User: The target is an NFACT RNA-binding domain-containing protein from a viral metagenome, possibly just one domain of it: MKIEKKHIPSLKQDIDFNIGQNAQDNFDIIDISQPTDIWFHLQGTSSCHVIAIIPENMKLDKKQKKQIITQGALICKQNSKAKSQQNVNIIYSEIQNIEKTTIPGQVIVHQQKTICI

The starting nanobody, numbered sequentially along its chain: QVQLVESGGGLVQTGDSLRLSCAASGRTSGLNVMGWFRQAPGKERELVAAIRLISGTTYYADFAKGRFTISRDNAKNMLYLRMSSLKPEDTAVYYCAAANIYGEGVDASAFRYWGQGTQVTVSS

This is the structural model for those sequences.
């Protein structure tokens, strides 16, 4: 896996983002994540998985969460074939809404939200 | 919720062609894969074909390759299965199914939404 650290201004600290490098690695980063960590993927096409690691017991306000989600979506886009496109839809969801299948790197998403970047 | 309604089944003869349709309604915005499954009497339900709705990437069971074609019309929320060169062993109830699956490939166990099925009977 690859790790990108991003400073979140409204939180005044850095958040780590784990980036899967292949199908098995996409599963491995899910396995080490907490239920409230935030998972990211391109909508409707192949991409790496990105997971924002939310420090345990951290309460996030609306602005802090939006900044984290924006950074995770940008990382997901930048690591994809869509990195130079405009208006790319990125889905995100808490890990607790993600279920692995028997095919490496494949997941069922039970609930999701979308951000366009 | 999501509702899936199949149509187009019936009784046909060996060598005939048939087109199945599936209308999807309800909360379809979260769905990104649709497919056709079949279940013959006394057998387990099996994948026939699946399609990723945005990319159009298709997946076929070995028995379907060269004879069956899956397609979709996203504007109408319709899924189709064109079956040609039908054989008696294609006799089954055919089910439309849908899922929200990310990652390459298709796991049949990942499909969460199912239609009630349409009977296809192929006589000698």
């Amino acid at each position: 896996m690859k790790i990108e650290k991003k400073h979140i201004p409204s939180l005044k600290q850095d958040i780590d983002f784990n980036i899967g490098q292949n199908a098995q690695d996409n599963f491995d980063i899910i396995d080490i994540s907490q239920p409230t960590d935030i998972w990211f993927h391109l909508q409707g096409t192949s991409s790496c998985h990105v997971i924002a690691i939310i420090p345990e017991n951290m309460k996030l306000d609306k602005k802090q969460k939006k900044q984290i989600i924006t950074q995770g979506a940008l990382i997901c886009k930048q690591n994809s074939k869509a990195k130079s496109q405009q208006n790319v839809n990125i889905i995100y969801s808490e890990i607790q809404n993600i279920e692995k299948t028997t095919i490496p790197g494949q997941v069922i998403v039970h609930q999701q939200k979308t951000i366009c970047i | 919720q999501v509702q899936l309604v199949e149509s187009g089944g019936g009784l046909v003869q060996t060598g005939d062609s048939l087109r199945l349709s599936c209308a999807a309604s309800g909360r379809t915005s979260g769905l990104n894969v649709m497919g056709w499954f079949r279940q013959a009497p006394g057998k387990e339900r099996e994948l026939v074909a699946a399609i990723r709705l945005i990319s159009g990437t298709t997946y076929y069971a070995d028995f379907a390759k060269g004879r069956f074609t899956i397609s979709r019309d996203n504007a109408k929320n319709m899924l189709y299965l064109r079956m040609s060169s039908l054989k008696p062993e294609d006799t089954a109830v055919y089910y439309c199914a849908a899922a929200n699956i990310y990652g390459e490939g298709v796991d049949a166990s990942a499909f969460r939404y199912w239609g009630q099925g349409t009977q296809v009977t192929v006589s000698s």

Where do they meet?

Advisor: Mainly where the binder's CDR3 runs along a target strand, pairing backbones with Val107 and Val109. Binder Tyr102 rests against target Trp39, His41, Ile91 and Val109. Binder Asp107 hydrogen-bonds to target Thr102 in a loop, and binder Arg112 forms a salt bridge with target Glu99. Every structure and binding verdict here comes from computation, not experiment.

User: What does the binder edit A99V do?

Advisor: It is predicted to stabilize the complex greatly, and becomes the baseline. In CDR3, Ala99 makes no lasting contact, whereas Val99 reaches target Ile108. Binder Ile101 also gains contact with target Thr101 and Ile108, and a backbone hydrogen bond to target Gln106 appears at binder Gly103 while one disappears at Asp107. The larger hydrophobic side chain probably fills a gap and settles the loop.

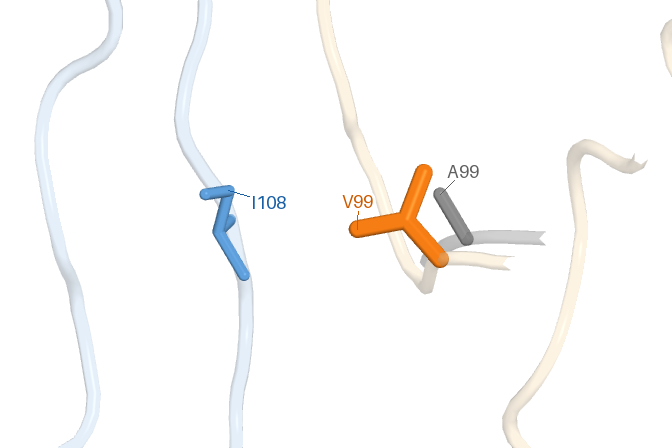
A99V beside target Ile108, with the old side chain gray, the new one orange and target residues blue. Dashes in these pictures mark polar contacts in a single prediction; a bond that most other predictions lack is treated as absent in the text.

User: What about I54L, Y102S and G103T together?

Advisor: That variant is far less likely to bind, by the model, and is dropped. It has no reliable placement, so its contacts are unknown. Ile54, in CDR2, only grazes target Gly44. Likelier culprits are losing Tyr102's aromatic ring and crowding Gly103's backbone bond to target Gln106.

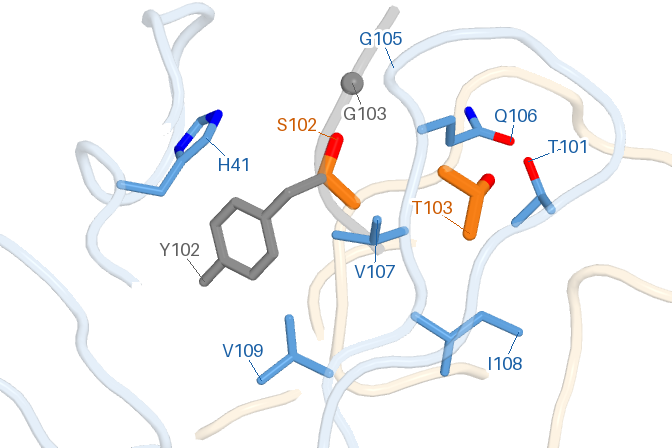
Y102S and G103T, overlaid on the earlier pose, near target His41, Gln106 and Val109.

User: And I54L, V99A and G103L?

Advisor: These are predicted to destabilize the complex severely, so the baseline stays. No dependable pose emerges. Alanine undoes the edit that reached target Ile108, and leucine may not fit where Gly103 approaches target Gln106.

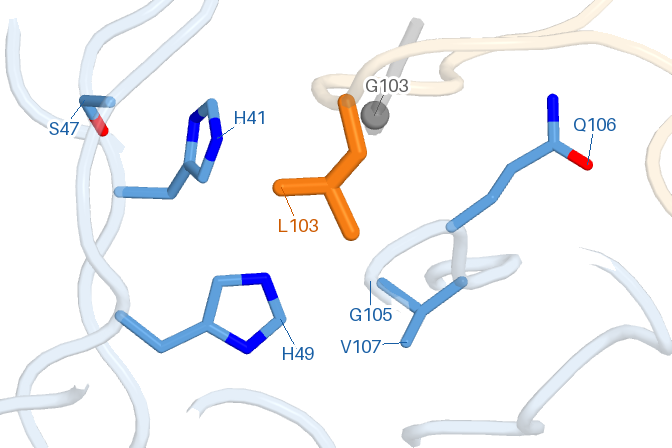
G103L near target His41, Gln106 and Val107.

User: How does a step with Y102V, D107Y and S109R fare?

Advisor: By the model, it is much less likely to bind, and is discarded. Binder Val102 keeps the backbone pairing but loses tyrosine's contacts with target Ile91, Val109 and Gln112. Tyr107 lacks aspartate's bond to the target Thr102 backbone, and Arg109 loses serine's faint touch there. Binder Gly103 and Gly105 also release target Gln106. The losses are too widespread to blame on one edit.

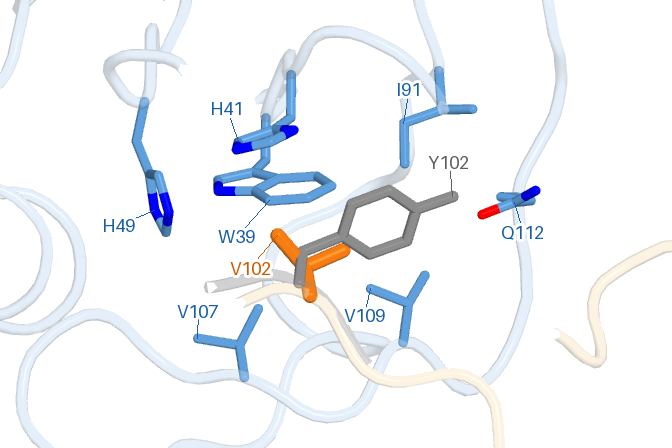
Y102V among target Trp39, His41, Ile91 and Val109.

User: What happens with V99Y, I101T and G103L?

Advisor: Strong destabilization is predicted, and none is kept. The pose is uncertain, but tyrosine may be oversized beside target Ile108, threonine makes Ile101's hydrophobic contact more polar, and leucine again replaces a backbone-bonding glycine.

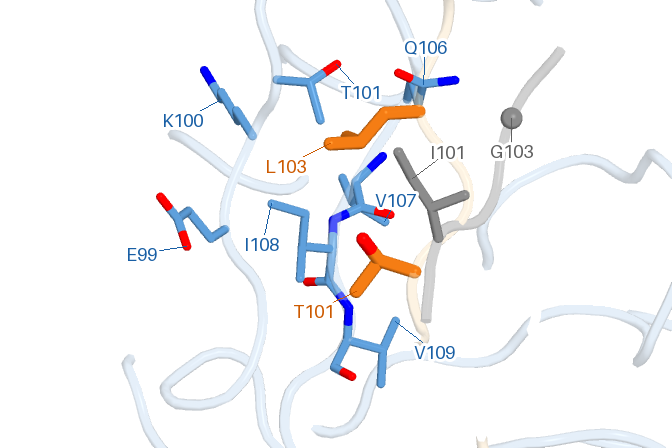
I101T and G103L, superimposed on the earlier pose, near target Thr101, Gln106 and Ile108.

User: And D107N with R112P?

Advisor: The pair is less likely to bind, by the model, so the baseline holds. Binder Asn107 bonds to target Gln106 but gives up aspartate's bonds to Thr102. Pro112 loses both the salt bridge to target Glu99 and the contact with Ile108. Removing either charge could account for the decline.

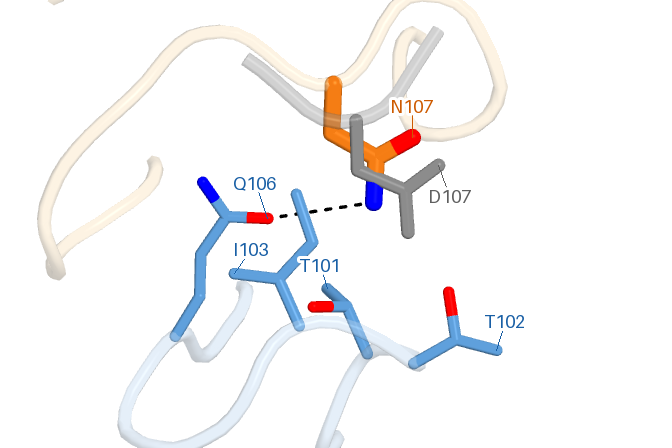
D107N beside target Thr101, Thr102, Ile103 and Gln106.

User: What do G30S and E104D do?

Advisor: Predicted stability is essentially unchanged, and neither is adopted. In CDR1, Ser30 sits more firmly against target Gln112 than glycine does. Binder Asp104 keeps glutamate's backbone bond to target Gln106 and adds a bond to Ser46. Small polar contacts may gain little because they compete with water.

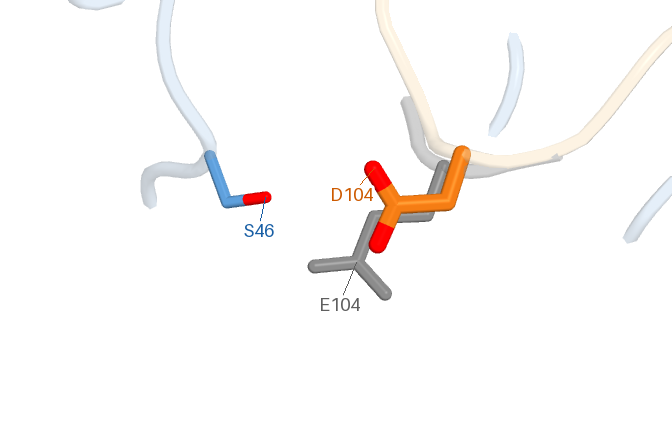
E104D beside target Ser46.

User: How about I101T and R112M?

Advisor: They are predicted to destabilize the complex sharply and are set aside. The model cannot place this binder with confidence. Methionine cannot replace arginine's charge opposite target Glu99, and threonine offers less hydrophobic surface than isoleucine to target Ile108.

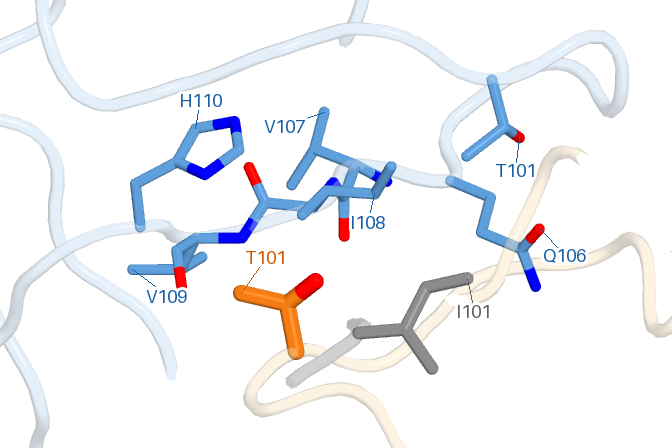
I101T, laid over the earlier pose, near target Thr101, Gln106 and Ile108.

User: And G105S with R112H?

Advisor: Binding becomes far less likely, by the model, and the baseline remains. Without a trustworthy pose, the reasons are guesses. Serine may disturb the turn where binder Gly105 bonds to target Gln106, while histidine, shorter than arginine and mostly neutral, is a poor partner for target Glu99.

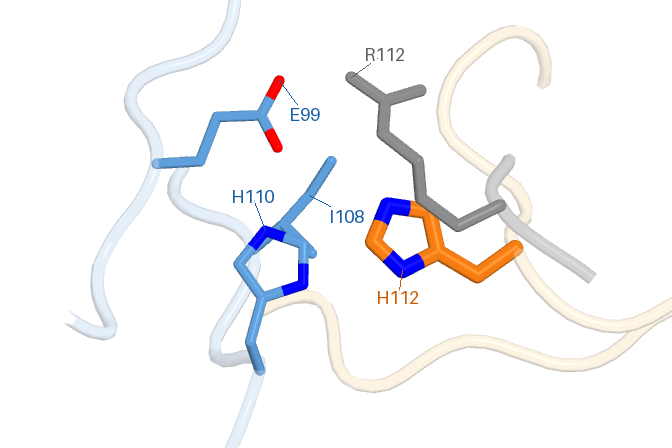
R112H near target Glu99, Ile108 and His110.

User: What comes of N100A, D107E and R112Y?

Advisor: This step is predicted to be heavily destabilizing and is not kept. Binder Ala100 still pairs backbones with target Val109, but lacks asparagine's additional bonds to Val109 and Gln112. Glu107 keeps the bonds to target Thr102 while losing contact with Thr101 and Ile103. Tyr112 leaves target Glu99 and Ile108 for His110. Backbone pairing alone seems insufficient.

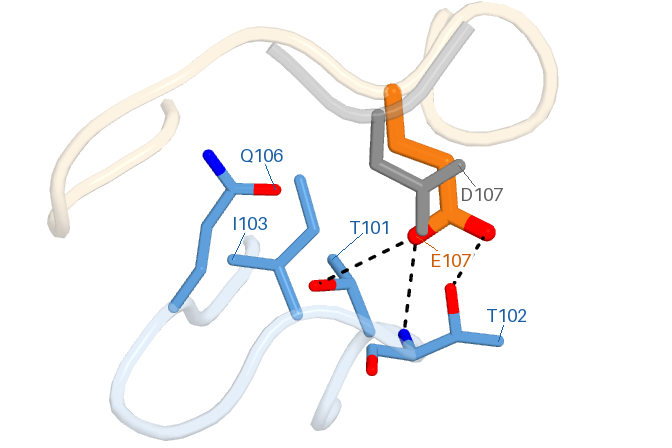
D107E beside target Thr101, Thr102, Ile103 and Gln106.

User: What about I54N, I101M and R112K?

Advisor: The variant is about as likely to bind as the baseline, by the model, and does not replace it. Binder Lys112 preserves the salt bridge to target Glu99 and the contact with Ile108, suggesting that another long, positive side chain can serve. Met101 keeps target Gln106 but loses Thr101 and Ile108, and Asn54, like isoleucine, just brushes target Gly44.

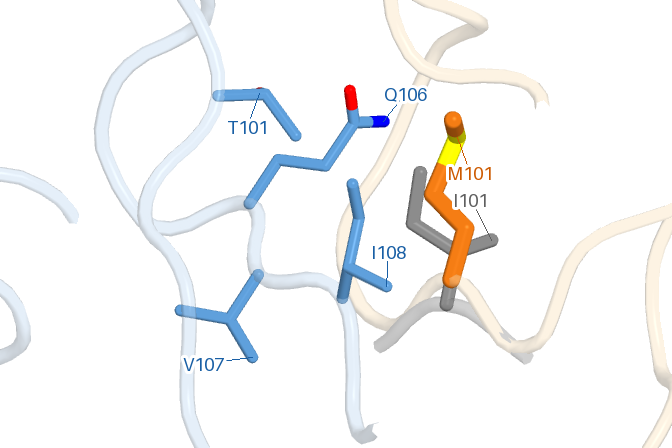
I101M near target Thr101, Gln106 and Ile108.

User: And Y102L with G105L?

Advisor: The prediction is a large destabilization, so both are dropped. No credible pose results. Leucine lacks Tyr102's ring for target Trp39 and His41 and its hydroxyl for hydrogen bonding, and it may crowd target Gln106 when it replaces binder Gly105.

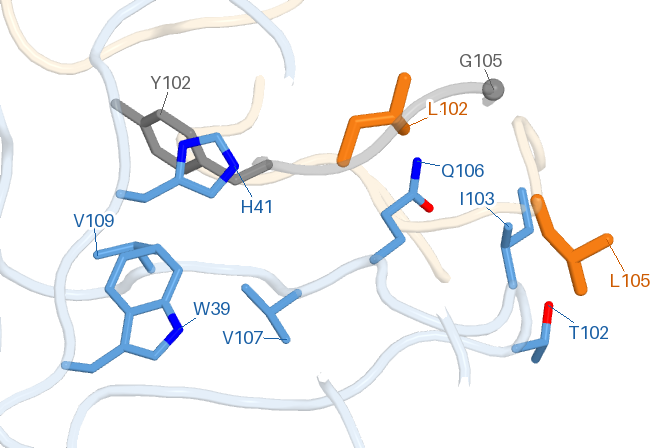
Y102L and G105L, mapped onto the earlier pose, near target Trp39, His41 and Gln106.

User: How do I54L and V106I fare?

Advisor: Together they are predicted to stabilize the complex, making a new baseline. Before and after, binder position 54 only skims target Gly44, and position 106 only skims target Ile103 and Gln106. The contacts do not explain the gain, and neither edit can claim it alone.

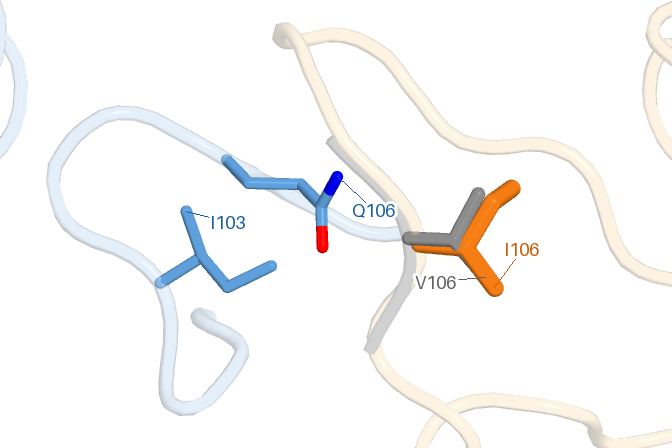
V106I near target Ile103 and Gln106.

User: What does R112Q do?

Advisor: It makes the design less likely to bind, by the model, so arginine stays. Binder Gln112 still lies against target Ile108 but forms no salt bridge with Glu99. As a lone edit, it is the clearest evidence that positive charge matters here.

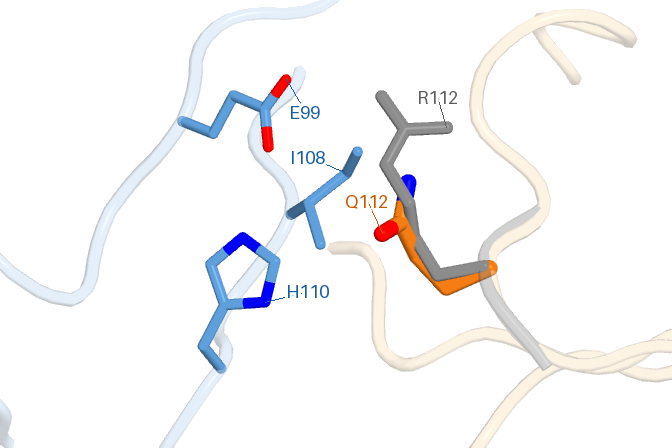
R112Q near target Glu99, Ile108 and His110.

User: And I101V, A108P and S109L?

Advisor: This variant is more likely to bind, by the model, and becomes the baseline. Binder Val101 keeps target Gln106 and Ile108 but loses Thr101. Pro108, like alanine, has no lasting contact, and Leu109, like serine, only grazes target Thr102. Proline might stiffen the loop, but the contacts leave the improvement unexplained.

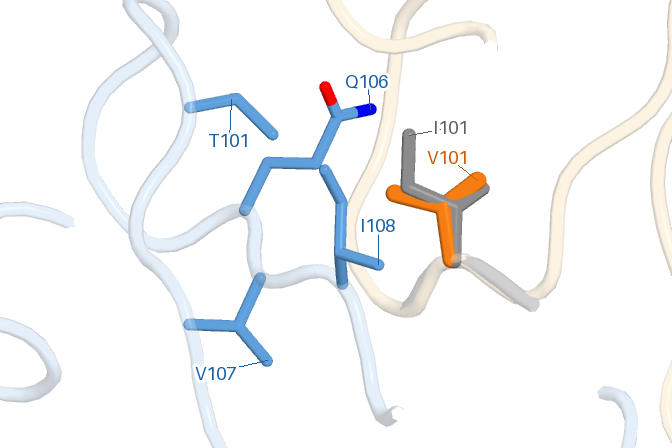
I101V near target Thr101, Gln106 and Ile108.

User: Which design is best overall?

Advisor: This baseline, carrying I54L, A99V, I101V, V106I, A108P and S109L. It has a confidently modelled interface and is predicted to be far more likely to bind than the start.

Its sequence: QVQLVESGGGLVQTGDSLRLSCAASGRTSGLNVMGWFRQAPGKERELVAAIRLLSGTTYYADFAKGRFTISRDNAKNMLYLRMSSLKPEDTAVYYCAAVNVYGEGIDPLAFRYWGQGTQVTVSS

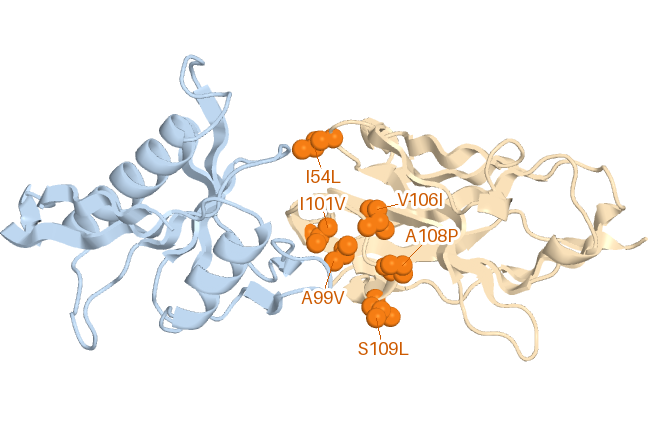
The final complex, with the target pale blue, the binder pale orange and side chains that differ from the start as orange spheres.

User: So what does this target want from a binder?

Advisor: The predictions favor a CDR3 that pairs with the target strand at Val107 and Val109 and covers Ile108 with modest hydrophobic residues, such as valines at binder positions 99 and 101. The binder's Asn100 and Asp107 supply hydrogen bonds, and its Tyr102 provides a ring for the target's Trp39 and His41 patch. Binder position 112 favors arginine or lysine opposite target Glu99.

The predictions argue against removing that positive charge. They also discourage shrinking Tyr102, putting threonine at binder position 101, or replacing binder Gly103 and Gly105 beside target Gln106, though those warnings rest on combined edits.